# Side-chain replacements in a minibinder against a DUF7768 domain-containing protein

The target was a DUF7768 domain-containing protein.

Target sequence: MGINKYNSEGYYDPTTYEALSNIEKEEKAARRVYRPLVYICSPYAGDVERNVNMARLYSRFAVRNTCIPLAPHLLFPQFMDDGIPAERELVLFMGMVLLTKCEQVWVFGSVISSGMRAEIEKAEKKNIPVRYFTEELEETPCVN

Starting binder sequence: NRFTDEDVARLARLNKEFFAADDDDEDESFERFAALGLEKLAKRSPEKAAAFQASVDLLRELMQ

A model of the two together, with the target as the first chain:
Amino acid sequence: MGINKYNSEGYYDPTTYEALSNIEKEEKAARRVYRPLVYICSPYAGDVERNVNMARLYSRFAVRNTCIPLAPHLLFPQFMDDGIPAERELVLFMGMVLLTKCEQVWVFGSVISSGMRAEIEKAEKKNIPVRYFTEELEETPCVN
Amino acid sequence: NRFTDEDVARLARLNKEFFAADDDDEDESFERFAALGLEKLAKRSPEKAAAFQASVDLLRELMQ
Repeated sequence: MGINKYNSEGYYDPTTYEALSNIEKEEKAARRVYRPLVYICSPYAGDVERNVNMARLYSRFAVRNTCIPLAPHLLFPQFMDDGIPAERELVLFMGMVLLTKCEQVWVFGSVISSGMRAEIEKAEKKNIPVRYFTEELEETPCVN
Repeated sequence: NRFTDEDVARLARLNKEFFAADDDDEDESFERFAALGLEKLAKRSPEKAAAFQASVDLLRELMQ
């Protein structure tokens, strides 16, 4: 068991083999269904009710396309108030952190707010792919 | 009981730092902002502070 793999009886370490085999099985299972984490970049300010409903639609679209959506507009308003300036800063921070942990950023709509522009710029700085879609869920060649 | 104008300015400054941070500095900037945010929320709303902490903990786990 020391530095020599074999003892005088030609012993092979079945415990090490079993452990490696189990790790391999777990890795294959994890790879069986891969769903990238995508950040939903969409408007919030203005018609908030509509924009939240649209974020729900965009998130469902990502799920249908085999992705895991992270939509800040569906998460943070549950416990944070954008009308309170400090809480808006906390929400902006948390959203940007989520973005940096996503594999892609999906930008929806033809109007790009200053907040959305900052998110796109951060994604580009980190070489996170940015994809553009219309409100009708059609991917565009970045003509927005 | 509410956030002061100074609190908002400090948070906004830290946001700009994080938005501009290089990959090497992001984790430190993240922890500075999270610490300040939790400190200020805990004094004003324990419920919101707990939700914010849960979000921070999840993000930290994703980095593992």

All structures were computed, and every effect on binding was judged from a modelled interface rather than measured.

1. The binder replacement N15V reduced predicted binding relative to the starting design. In the binder's first helix, N15 had formed hydrogen bonds with target E89, including its backbone, and rested against target F93. Valine has no side-chain group for such bonds, and the mutant could not be placed reliably on the target. The polar contacts may therefore have mattered in the starting design, which remained the current lead.

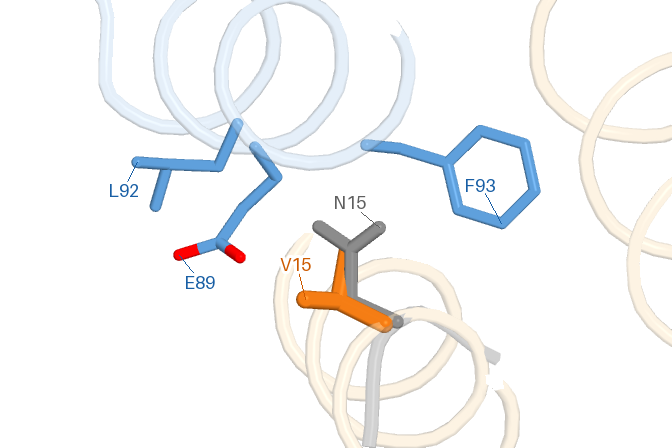
Binder replacement N15V beside target E89, L92 and F93, with the old side chain in gray, the new one in orange and target residues in blue. Here and below, any dashes link polar atoms that lie close in one sampled model; the description keeps to bonds found in a majority of the models.

2. With S29L, in the binder's second helix, predicted affinity increased. The serine had made no consistent contact with the target, whereas the leucine grazed target F93; elsewhere, binder F19 lost its contact with target L92. So light a touch hardly explained the gain, and leucine's greater tendency to form a helix may have contributed. This mutant became the current lead.

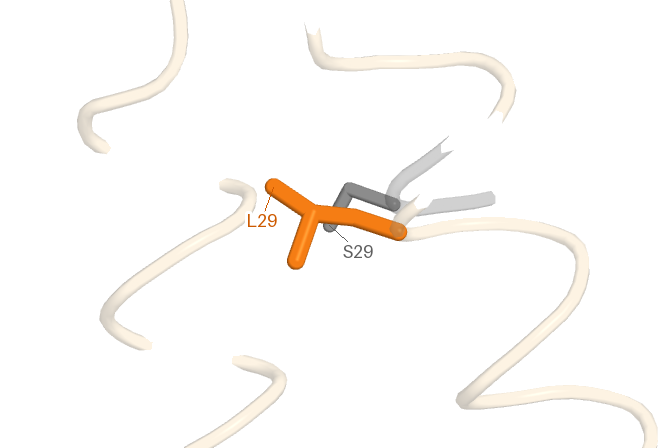
Binder replacement S29L, with no target residue near enough to be drawn.

3. N15V, made this time alongside L29, lowered predicted affinity. The valine lay against target E89 and F93, and binder A12 gained contact with E89, but the asparagine's hydrogen bonds were gone. Nonpolar contact apparently did not make up for them in this background, and the replacement was dropped.

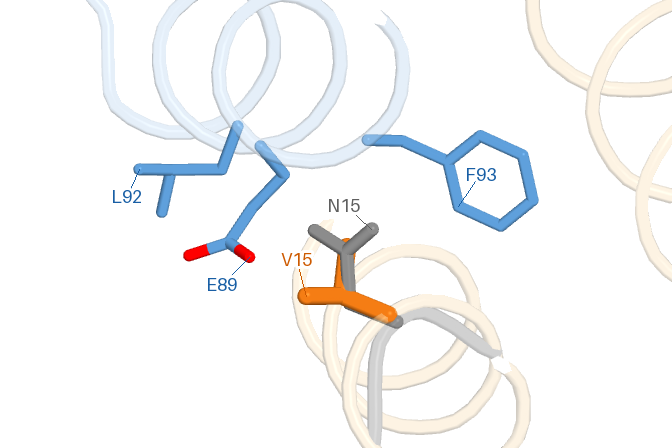
Binder replacement N15V, shown with target E89, L92 and F93.

4. The double mutant A12Y/E26T showed greatly reduced predicted binding and was discarded. In the current lead, A12 only brushed target E89, while E26, in the second helix, formed salt bridges with target K122 and K126. The mutant had no dependable bound arrangement. Removing a negative charge beside these lysines was a plausible cause, as was crowding by the tyrosine, but neither replacement was tested alone.

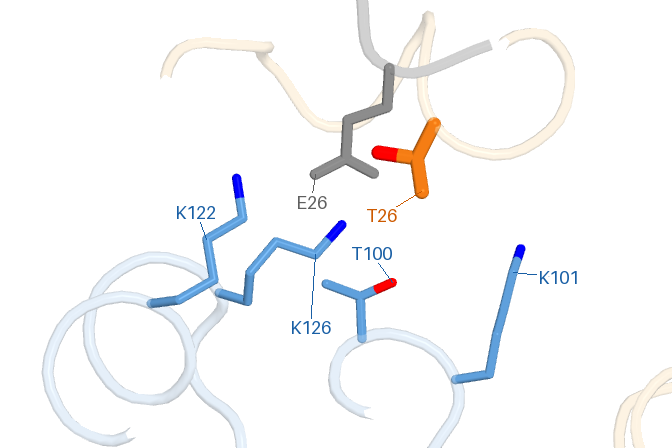
Binder replacement E26T, shown with target T100, K101, K122 and K126.

5. Predicted affinity fell sharply with A21R. Binder A21, in the loop after the first helix, had made a backbone hydrogen bond to target K122, and with arginine there the binder's position became uncertain. Arginine retains the same backbone groups, so the harm probably came from its bulk or from a positive charge next to the lysine. The alanine stayed.

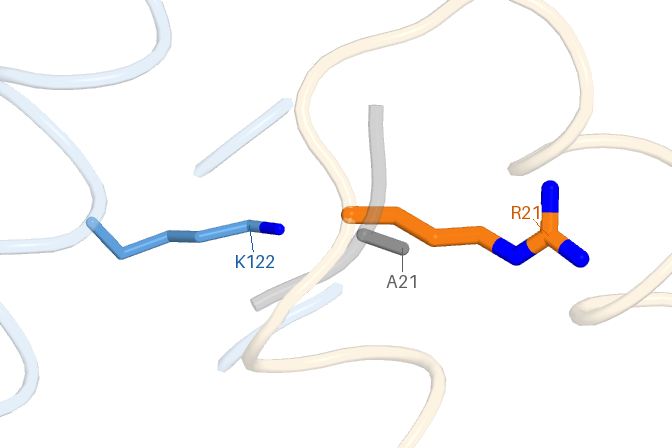
Binder replacement A21R beside target K122.

6. N15S reduced predicted binding and was not kept. The serine only skimmed target E89 and F93 and reproduced none of the asparagine's hydrogen bonds, although binder R44 gained a contact with target I84. Polarity alone was evidently insufficient, perhaps because serine was too short either to reach the same partners or to fill the space.

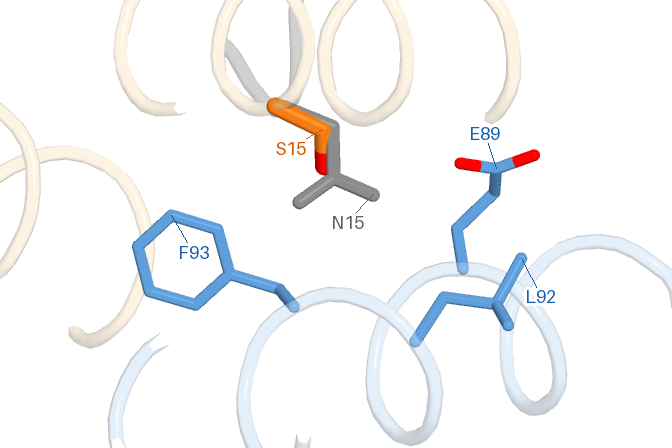
Binder replacement N15S, shown with target E89, L92 and F93.

7. F33L, in the binder's second helix, greatly improved predicted binding. The phenylalanine had contacted target L90 and F93, and the leucine kept only F93. Other parts of the binder gained, however: F3 now met target I84 and E87, and A12 settled against target E89. A smaller side chain that was still hydrophobic may have let the binder's N-terminal region sit closer to the target. S29L/F33L became the current lead.

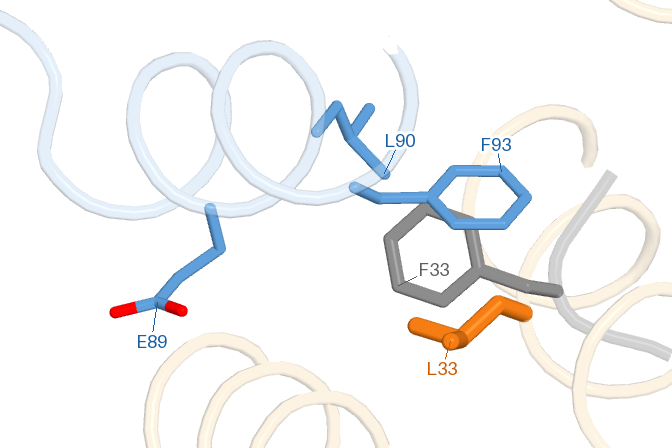
Binder replacement F33L, shown with target E89, L90 and F93.

8. On the S29L/F33L background, N15V left predicted binding essentially unchanged. The valine touched target E89 but lacked the asparagine's hydrogen bonds and its contact with target F93. Binder L62 gained contact with target K101, while binder L11 lost target L90. A replacement that had twice been harmful was now tolerated, which suggested that the interface depended less on those hydrogen bonds once L33 was present. The current lead stayed as it was.

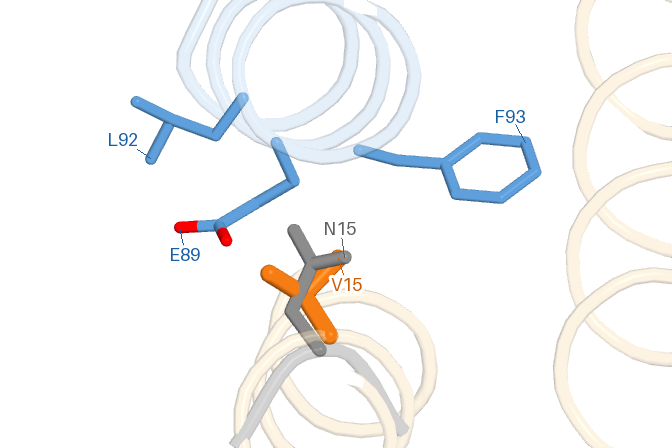
Binder replacement N15V near target E89, L92 and F93.

9. Predicted affinity increased with N15V/F19A, both in the binder's first helix. V15 traded the asparagine's hydrogen bonds for packing against target E89 and L92. F19 had lain against target L92 and M96, with a backbone hydrogen bond to K122; A19 instead met target M96 and A118. Binder F18 gained packing against target K122, although the contacts of binder L11, A20 and M63 with target L90, K125 and K101, respectively, were lost. Since N15V alone had been neutral, the gain pointed to F19A, at least in the presence of V15, possibly because a methyl group let the helix fit more snugly. Both replacements entered the current lead.

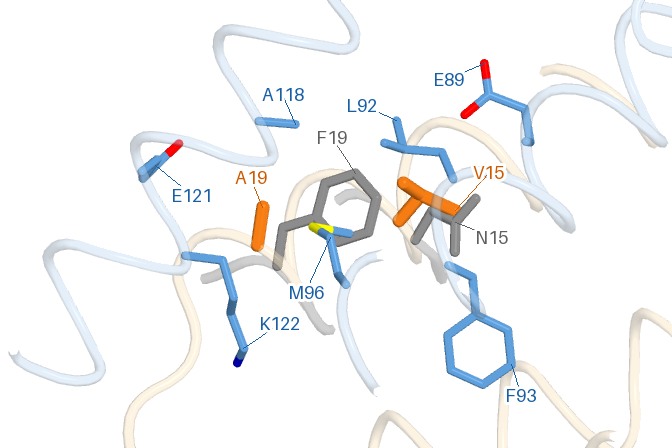
Binder replacements N15V/F19A, shown with target E89, L92, F93, M96, A118, E121 and K122.

10. A34K, in the binder's second helix, decreased predicted affinity and was set aside. Alanine and lysine each made only glancing contact with target F93, so the contacts did not explain the loss.

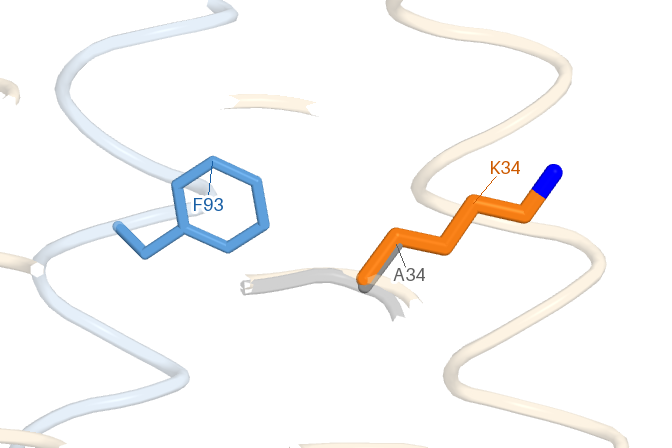
Binder replacement A34K beside target F93.

11. The loop replacement D23Y caused a large reduction in predicted binding. Binder D23 had formed a salt bridge with target K126, which an uncharged aromatic side chain could not preserve, and no reliable complex emerged for the mutant. As with A21R, the result was consistent with a loop that needed to complement the target's nearby lysines. D23 was retained.

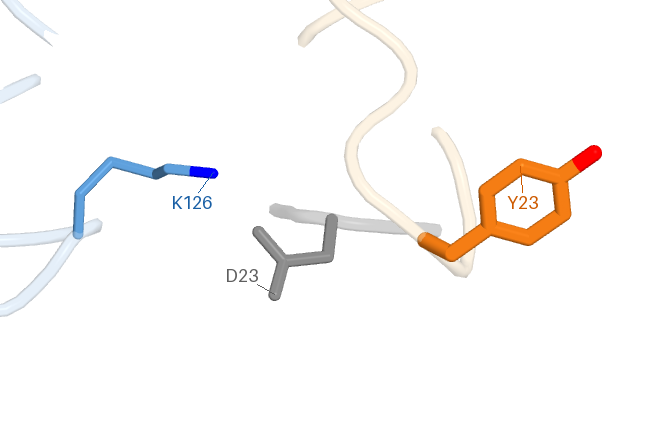
Binder replacement D23Y beside target K126.

12. Predicted binding was greatly reduced by F18I. From the first helix, binder F18 had spanned target F93, M96, V97 and K122, while its backbone hydrogen-bonded to K122. The mutant's placement on the target was unresolved. Isoleucine is also hydrophobic, but its shorter, branched side chain probably could not cover the surface reached by the flat ring, and the current lead kept F18.

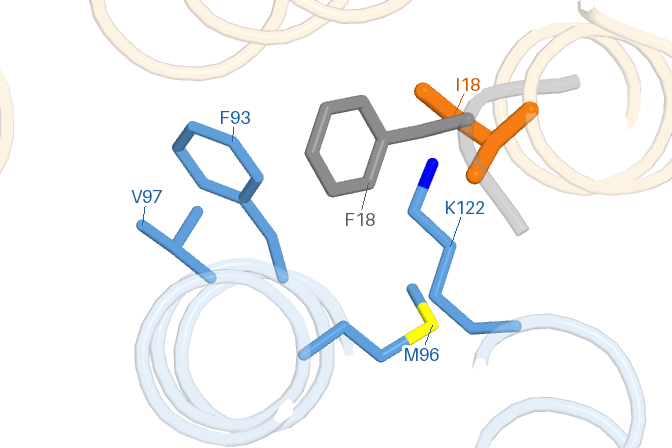
Binder replacement F18I, with the mutant laid onto the earlier design's pose beside target F93, M96, V97 and K122.

13. A19L brought a steep decrease in predicted affinity and was rejected. The leucine kept the alanine's contacts with target M96 and A118 and added E121 and K122, and binder A20 regained its backbone hydrogen bond to target K125. However, target K122 lost its packing with binder F18 and its hydrogen bond to the backbone of binder A21, and binder F52 parted from target F93. The added local contact seemed to come at the expense of the fit elsewhere.

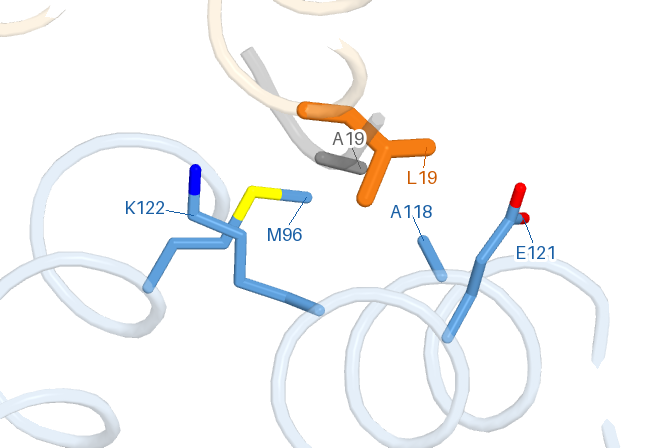
Binder replacement A19L, shown with target M96, A118, E121 and K122.

14. In the F3Y/A19M mutant, predicted binding was reduced. Y3, in the binder's N-terminal loop, kept the contacts with target I84, A86 and E87 and added a hydrogen bond to E87. M19 reached target L92 as well as M96 and A118, and the backbone of binder A20 again bonded to target K125. Meanwhile, binder V15 lost target L92, and binder F18 lost its packing against target K122. The latter loss echoed A19L and suggested a cost of bulk at position 19, but the two replacements could not be separated. Neither was carried forward.

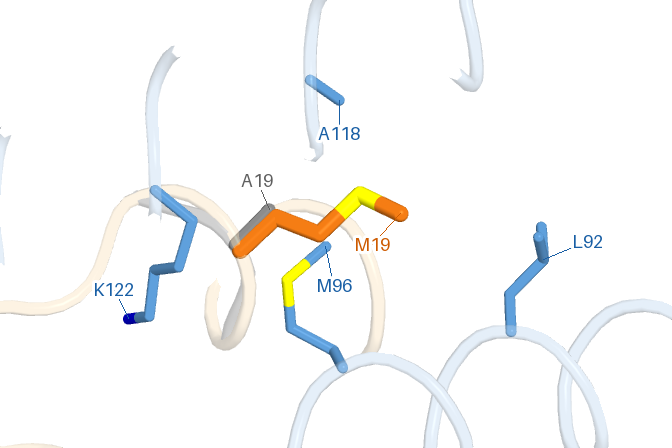
Binder replacement A19M, with the old binder laid onto the new pose beside target L92, M96, A118 and K122.

15. L33K strongly decreased predicted affinity. Binder L33 had rested on target F93, whereas the lysine mutant gave no trustworthy binding geometry. Placing a charge against this hydrophobic surface probably carried a penalty for shedding water, so the earlier benefit of removing the ring appeared to depend on keeping the position nonpolar. L33 stayed in the current lead.

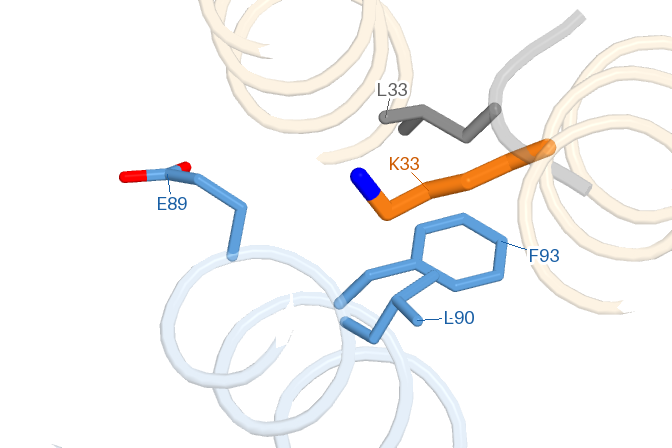
Binder replacement L33K, shown with target E89, L90 and F93.

16. With S55D, in the binder's third helix, predicted binding was reduced. The serine had lightly touched target F79 and M94, and the aspartate pressed more fully against M94. That closer contact put a carboxylate beside a nonpolar side chain, a likely reason for the loss, and the serine was kept.

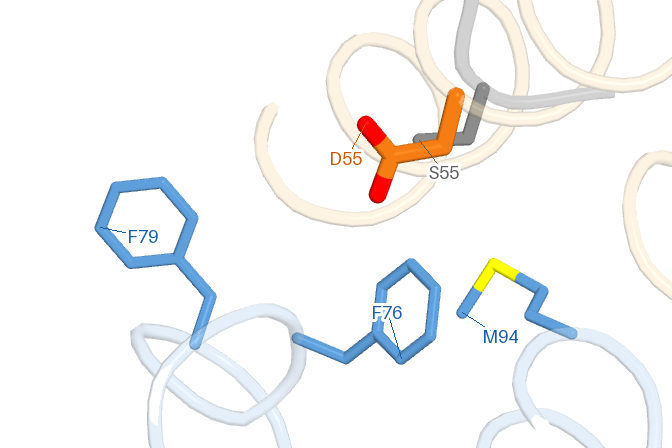
Binder replacement S55D, shown with target F76, F79 and M94.

17. F30L, in the binder's second helix, greatly reduced predicted binding and was not adopted. Like the phenylalanine, the leucine contacted target F93 and V97. Binder E26 and M63 gained packing against target K126 and K101, respectively, while binder F3 lost target I84. These shifts did not readily explain so large a change, although the ring may have filled the site more completely. The same exchange that had helped at position 33 was thus harmful one helical turn away.

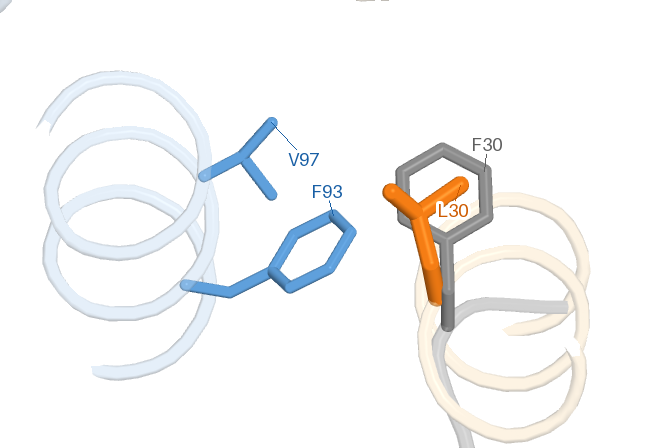
Binder replacement F30L beside target F93 and V97.

The best design overall was mutant 9, which carried N15V/F19A/S29L/F33L. Its predicted binding was greatly improved over that of the starting design, and its interface was modelled with confidence.

Final binder sequence: NRFTDEDVARLARLVKEFAAADDDDEDELFERLAALGLEKLAKRSPEKAAAFQASVDLLRELMQ

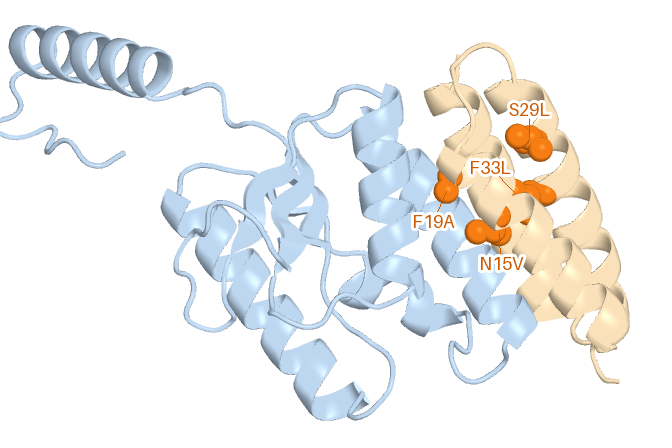
The whole final complex, with the target in pale blue, the binder in pale orange and the side chains that differ from the start as orange spheres.

The predictions favored a binder that covered the target's hydrophobic surface around F93, M96 and V97 with side chains of well-matched shape. This meant phenylalanine at binder positions 18 and 30, leucine at 33 and at the more peripheral 29, and alanine at 19, opposite target M96 and A118. Binder position 15 depended on its surroundings: asparagine was preferred before F33L, and valine was tolerated afterward. Binder L41, F52 and L59 extended the nonpolar contact across target L90, M94 and L98, though they were never varied.

Around this core, the predictions favored complementary charges, with binder D23 and E26 facing the target's K122 and K126 patch, and the untested binder R44 and K48 paired with target E87. They disfavored removing the acidic groups near those lysines, placing arginine at binder position 21, and introducing the charges tried at 33, 34 and 55, beside nonpolar target residues. They also weighed against exchanging the rings at binder positions 18 and 30 for aliphatic side chains, and against enlarging A19, even when the larger residue touched more of the target.